Client: My target is a bacterial protein described as a regulatory component of a sensory transduction system, possibly just one domain of it. What is the site like?

Target sequence: MSGTDIPESARLTAVADVFDALTMTRPYKPAWSIDDAVRTIVAESGSHFEPRLVELFMDIMPTIRQIKQECDQRENDERNTRQLELRRPSA

My starting 65-residue minibinder: SFFFRFLSRRQLRFLLKINKVLLEAFPEDVKENGSDSEADREIIRELEDMIMEIEIALAENEENQ

Modelled complex:
Amino acid sequence: MSGTDIPESARLTAVADVFDALTMTRPYKPAWSIDDAVRTIVAESGSHFEPRLVELFMDIMPTIRQIKQECDQRENDERNTRQLELRRPSA
Amino acid sequence: SFFFRFLSRRQLRFLLKINKVLLEAFPEDVKENGSDSEADREIIRELEDMIMEIEIALAENEENQ
């Protein structure tokens, strides 16, 4: 027996994927606040998530918040532009 | 792989940026020389693999759109 069984559970450590899914508006789930999503991720550390990855995720949380804010602002800007184009046919 | 194909361009770009920052959170010597921790080595490899898969999915998304 030379290996470990831990590597397969590492695919479930995609904490960023779960964070994004929880904090975005989706058809079947309302968007959560960042704080609520973080609490859920921390609560499932060691069960659904690799604890070391959760630790890293928490260490960079200020950066994650900034990236999330920038992505949300870009999406809002794109929606507003698309709305204006629909109301005003292109010249 | 299947999961990334379901995601929009916005989601893929967000995940790409986050996963890159997570990878950068490891010390450079750990990334180059390896860590004493098997968990750290596995996480780094998975992050690198996920970044590559997201970049491929972004390229395919642009081609289909």

Consultant: The site is mostly helical, with a hydrophobic patch bordered by polar and charged residues. The binder meets it mainly through helices 2 and 4. Every structure and binding effect I describe comes from computation rather than experiment.

Client: Call the best design so far the parent. True or false: the F26K mutant would outperform it.

Consultant: False, it is predicted to do far worse. The binder's loop residue Phe26 rests against target Leu56, and with lysine there, no reliable binding arrangement emerges.

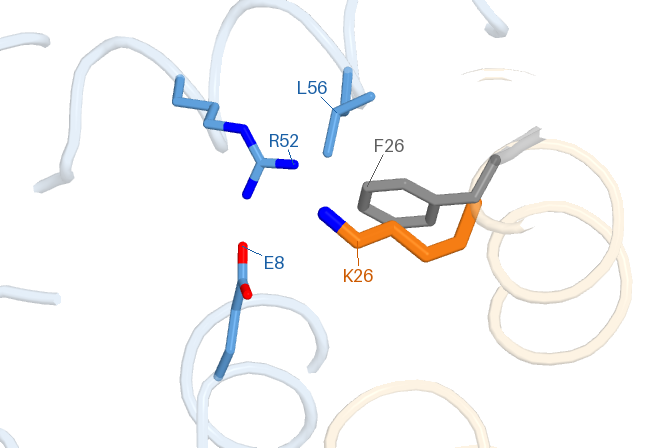
F26K near target Glu8, Arg52 and Leu56, with the old side chain gray, the new one orange and target residues blue. Here and below, any dashes link polar atoms that lie close in one sampled model; the text goes by what most predictions agree on, which may be fewer bonds.

Client: In which direction does F26R push binding?

Consultant: Sharply downward in the prediction, again without a credible complex. Both results suggest that this position tolerates positive charge poorly in place of a hydrophobic ring.

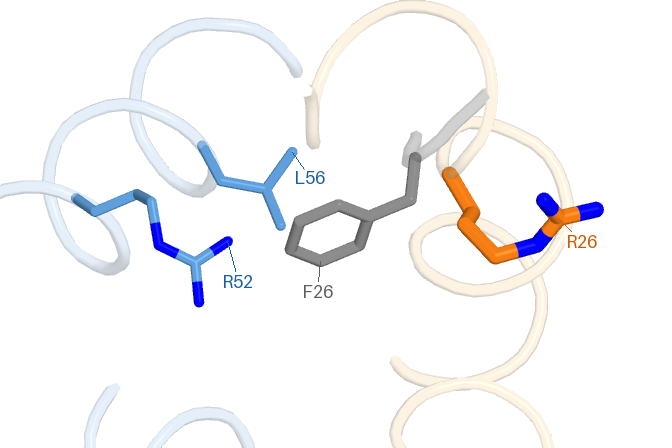
F26R beside target Arg52 and Leu56.

Client: Before I order F14D, V21N and I43D together, do they hurt binding?

Consultant: Yes, predicted binding suffers badly, and the binder's placement becomes uncertain. In the parent, Phe14 lies against target Phe19, Ile67 and Cys71, Val21 against target Ile60, and Ile43 against target Leu53. Burying polar groups there is probably costly, though no single replacement can be blamed.

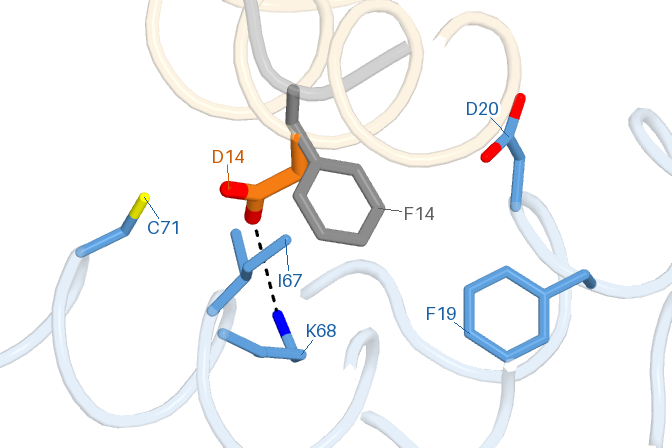
F14D among target Phe19, Asp20, Ile67, Lys68 and Cys71.

Client: Is L22F with I43L an improvement over the parent?

Consultant: Yes, a predicted improvement, and both are carried forward. The binder shifts: its Phe22 trades target Leu53 for Leu12 while keeping Leu56, Phe57 and Ile60. Its residue 43 moves from target Glu50, Arg52 and Leu53 to Glu8, Ser9 and Leu12, and its Asn19 gains a hydrogen bond to target Thr13. The larger ring may fill the hydrophobic patch better, but neither replacement is tested alone.

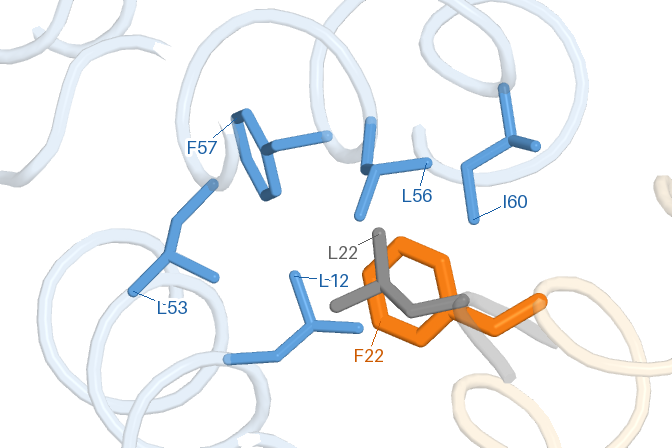
L22F among target Leu12, Leu53, Leu56, Phe57 and Ile60.

Client: Evaluate L15F, N19H and S37T against this new parent.

Consultant: The mutant probably underperforms. Binder Phe15 reaches beyond target Thr13 to Ala16 and Asp17, binder His19 keeps the hydrogen bond, and position 37 stays off the interface. However, the binder's Phe14, Leu43 and Glu46 lose touch with target Ala16, Leu12 and Pro7, respectively, which may outweigh the gain.

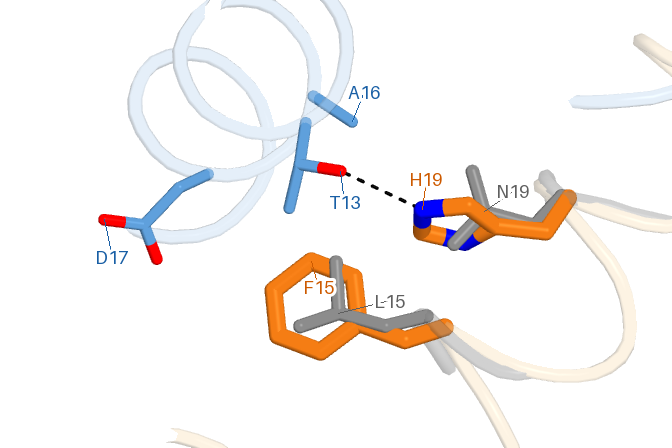
L15F and N19H near target Thr13, Ala16 and Asp17.

Client: True or false: combining F22L, A25V and M50Y would beat the parent.

Consultant: False, it is expected to underperform. Binder Leu22 loses the ring's contacts with target Leu56 and Phe57, although binder Val25 settles against target Ile60. Binder residue 50 moves from target Ser9 and Ala10 onto Thr13, which loses its hydrogen bond to binder Asn19. Either disturbance could matter.

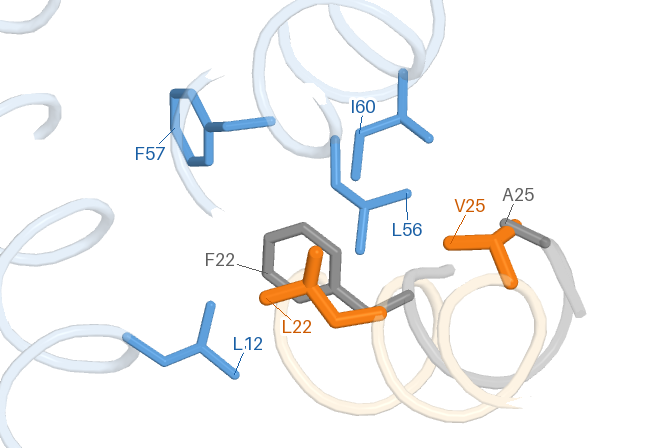
F22L and A25V beside target Leu12, Leu56, Phe57 and Ile60.

Client: Which way does R10A with L15I push binding?

Consultant: Nowhere much; predicted binding stays put, and so does the parent. The salt bridges from binder Arg10 to target Asp20 and Asp72 disappear. Perhaps compensating, the binder shifts, its residue 15 leaves target Thr13 for Ala16, Asp17 and Asp20, and its Gln11 hydrogen-bonds to target Asp20.

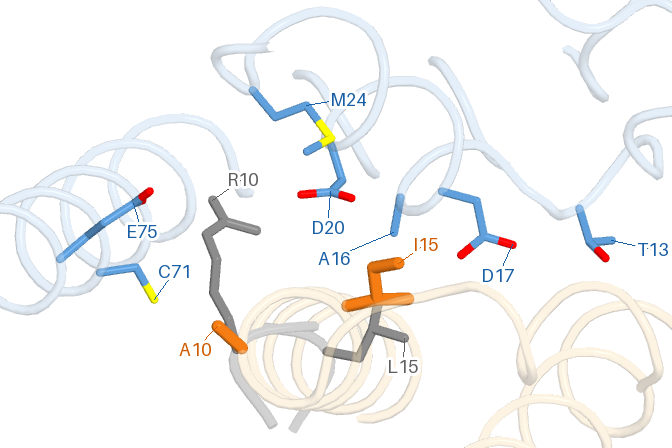
R10A and L15I near target Thr13, Ala16, Asp17, Asp20 and Met24.

Client: Before L43I with E46Q goes on the order sheet, does it hurt?

Consultant: Yes, modelled binding suffers. The parent's Glu46 hydrogen-bonds to target Ser9 and the backbone of Glu8 and Ser9, whereas glutamine only grazes that area. The binder shifts, and its Ile43 meets target Leu12 and Arg52. A carboxylate plausibly suits this helix start, where backbone NH groups need partners.

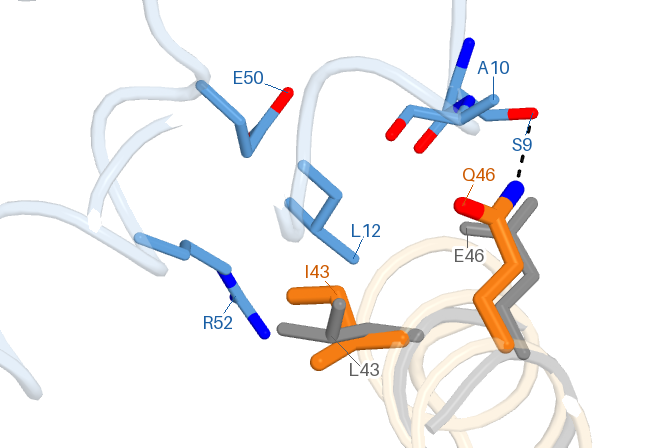
L43I and E46Q near target Ser9, Ala10, Leu12 and Arg52, with the old binder overlaid on the new pose.

Client: Is R10K with E46F an improvement?

Consultant: No, it is a large predicted step backward, with no dependable complex. Lysine retains binder Arg10's charge, while phenylalanine cannot make binder Glu46's hydrogen bonds. I suspect E46F more, though it is not isolated.

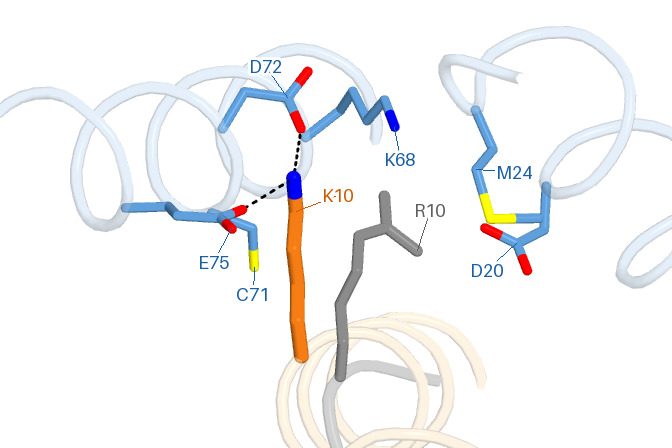
R10K near target Asp20, Met24, Lys68, Asp72 and Glu75.

Client: How does the mutant with F14L, I18L and L47F compare?

Consultant: It probably underperforms by a wide margin. Binder residue 14 keeps target Ile67 but loses Ala16, Asp20, Lys68 and Cys71, while binder residue 18 leaves target Ile64 and Ile67 for Phe19. The binder shifts, its Phe47 meets target Leu53 and Leu56, and its Arg10 loses target Asp72. Shape seems to matter even among hydrophobic residues.

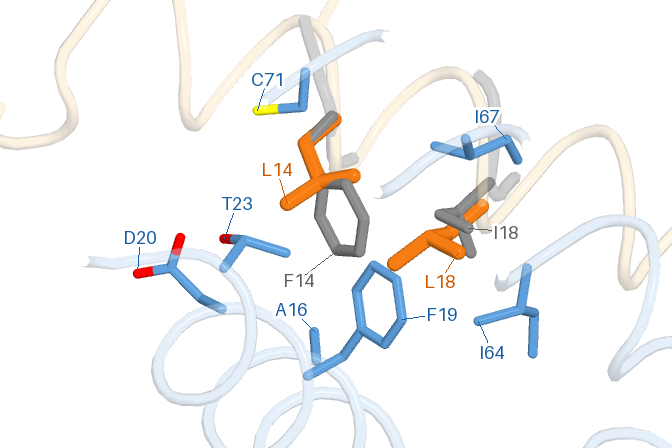
F14L and I18L among target Phe19, Thr23, Ile64, Ile67 and Cys71.

Client: True or false: R10A, K17F and A39P together would outperform the parent.

Consultant: False, the prediction is far worse and yields no trustworthy placement. R10A was tolerated alongside L15I, so suspicion falls on the others. K17F removes a salt bridge to target Glu70, and proline at binder position 39, which scarcely meets the target, may distort helix 4.

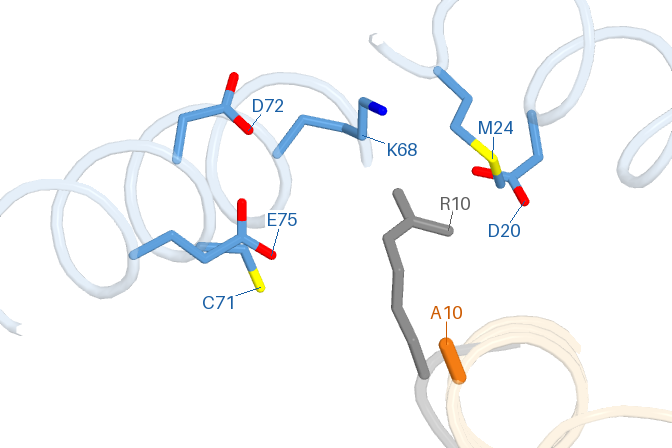
R10A near target Asp20, Met24, Lys68, Asp72 and Glu75.

Client: In which direction does Q11K move binding?

Consultant: Upward, by the prediction, making this the new parent. Binder Gln11 only brushes target Asp17, whereas lysine forms salt bridges with both Asp17 and Asp20. This lone replacement earns the credit, most likely by complementing the acidic patch.

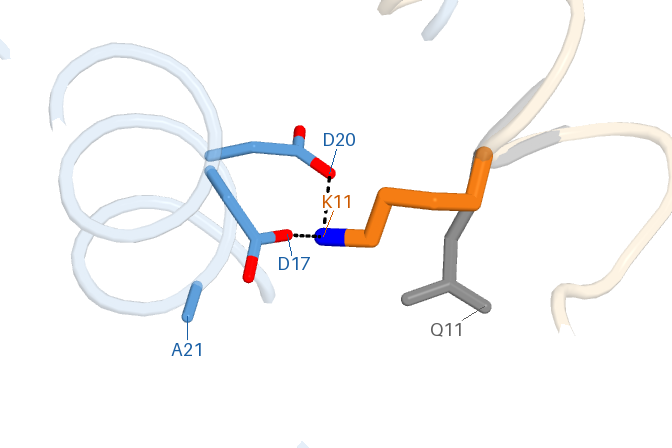
Q11K beside target Asp17, Asp20 and Ala21.

Client: Before I order I18V, V21A and E63A together, do they hurt binding?

Consultant: No, they are actually predicted to help, and all three join the parent. Binder Val18 keeps isoleucine's contacts with target Ile64 and Ile67. Binder Ala21 only skims target Ile60 and Thr63, where valine sat firmly, and binder position 63 has no lasting contact either way. These contacts do not explain the gain.

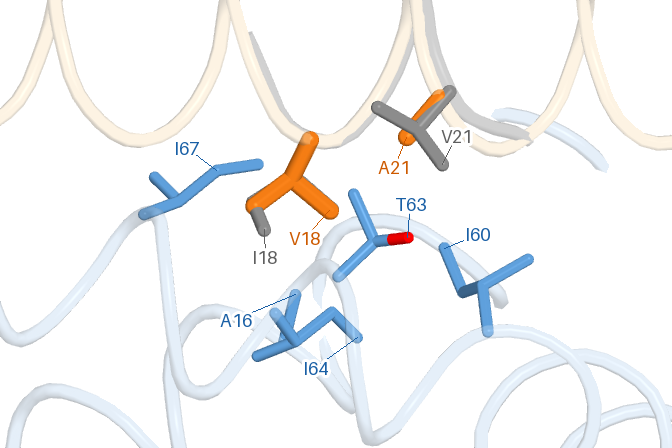
I18V and V21A near target Ile60, Thr63, Ile64 and Ile67.

Client: Is the F22Y, D40P and L47F mutant an improvement?

Consultant: No, a computed step backward. Binder Tyr22 keeps target Leu12, Phe57 and Ile60 as neighbors, and binder Phe47 adds target Leu12, but D40P removes a salt bridge to target Arg52. That loss, a proline within a helix, or a hydroxyl in hydrophobic surroundings could each contribute.

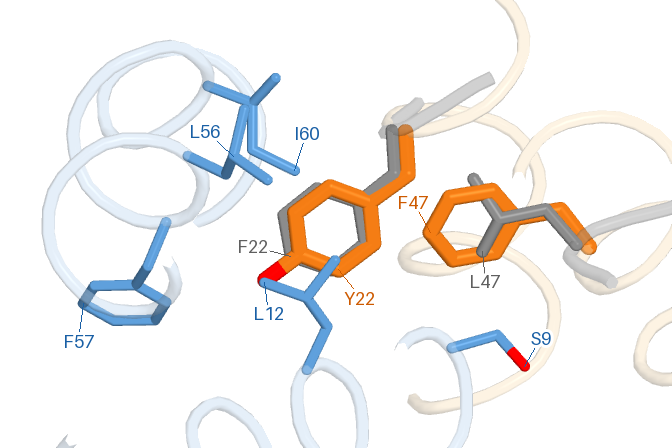
F22Y and L47F near target Ser9, Leu12, Phe57 and Ile60.

Client: Evaluate how P27K affects the binder.

Consultant: It probably underperforms the parent. Neither side chain at this loop position steadily touches the target, yet binder Glu46 loses its hydrogen bonds to the target backbone, and binder Phe14 loses target Phe19. Proline's rigidity may help position the helices.

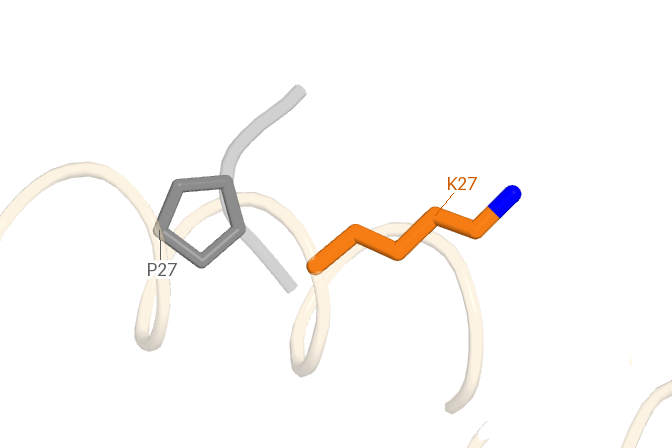
P27K with the old binder overlaid on the new pose and no target residue close enough to draw.

Client: True or false: F3Y, D29S and E48K together would beat the parent.

Consultant: False, the two are predicted to roughly tie, so the parent stays. None of these positions engages the target steadily, before or after.

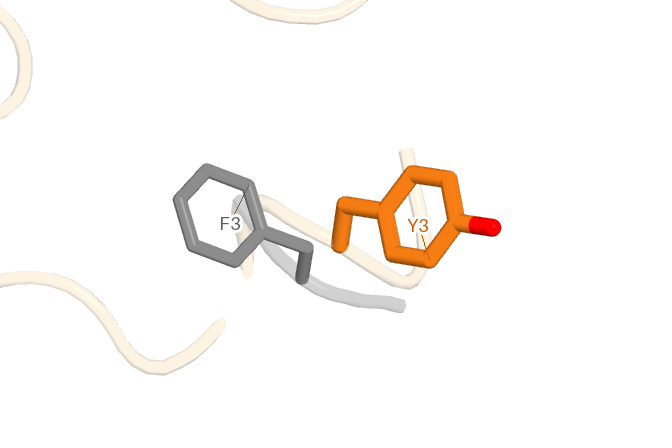
F3Y, with no target residue close enough to draw.

Client: Which design is best overall?

Consultant: The one carrying Q11K, I18V, V21A, L22F, I43L and E63A. It is predicted to bind far better than the start, with a confidently modelled interface.

Its sequence: SFFFRFLSRRKLRFLLKVNKAFLEAFPEDVKENGSDSEADRELIRELEDMIMEIEIALAENEANQ

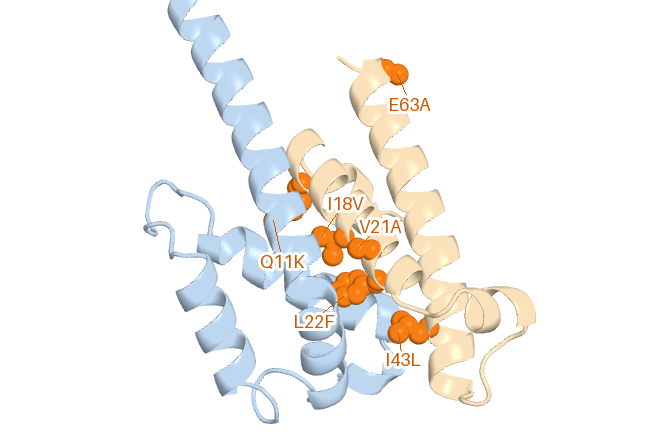
The final complex, with the target pale blue, the binder pale orange and side chains that differ from the start as orange spheres.

Client: So what does this target want from a binder?

Consultant: The predictions favor a hydrophobic center on binder helix 2: phenylalanine at 14 against target Phe19, Ile67 and Cys71, phenylalanine at 22 against target Leu12, Phe57 and Ile60, and compact side chains at binder positions 18 and 21.

Around it, they favor matched polar partners, most clearly binder Lys11 with target Asp17 and Asp20. The binder's Lys17, Asn19 and Asp40 pair with target Glu70, Thr13 and Arg52, respectively, while its Arg10 appears more negotiable. On helix 4, they favor Leu43 and the Glu46 carboxylate facing target Glu8 and Ser9.

They argue against positive charge at binder positions 26 and 27. More tentatively, since these replacements came in groups, they disfavor polar residues in the hydrophobic center, leucines at 14 and 18, losing Glu46, and prolines in helix 4.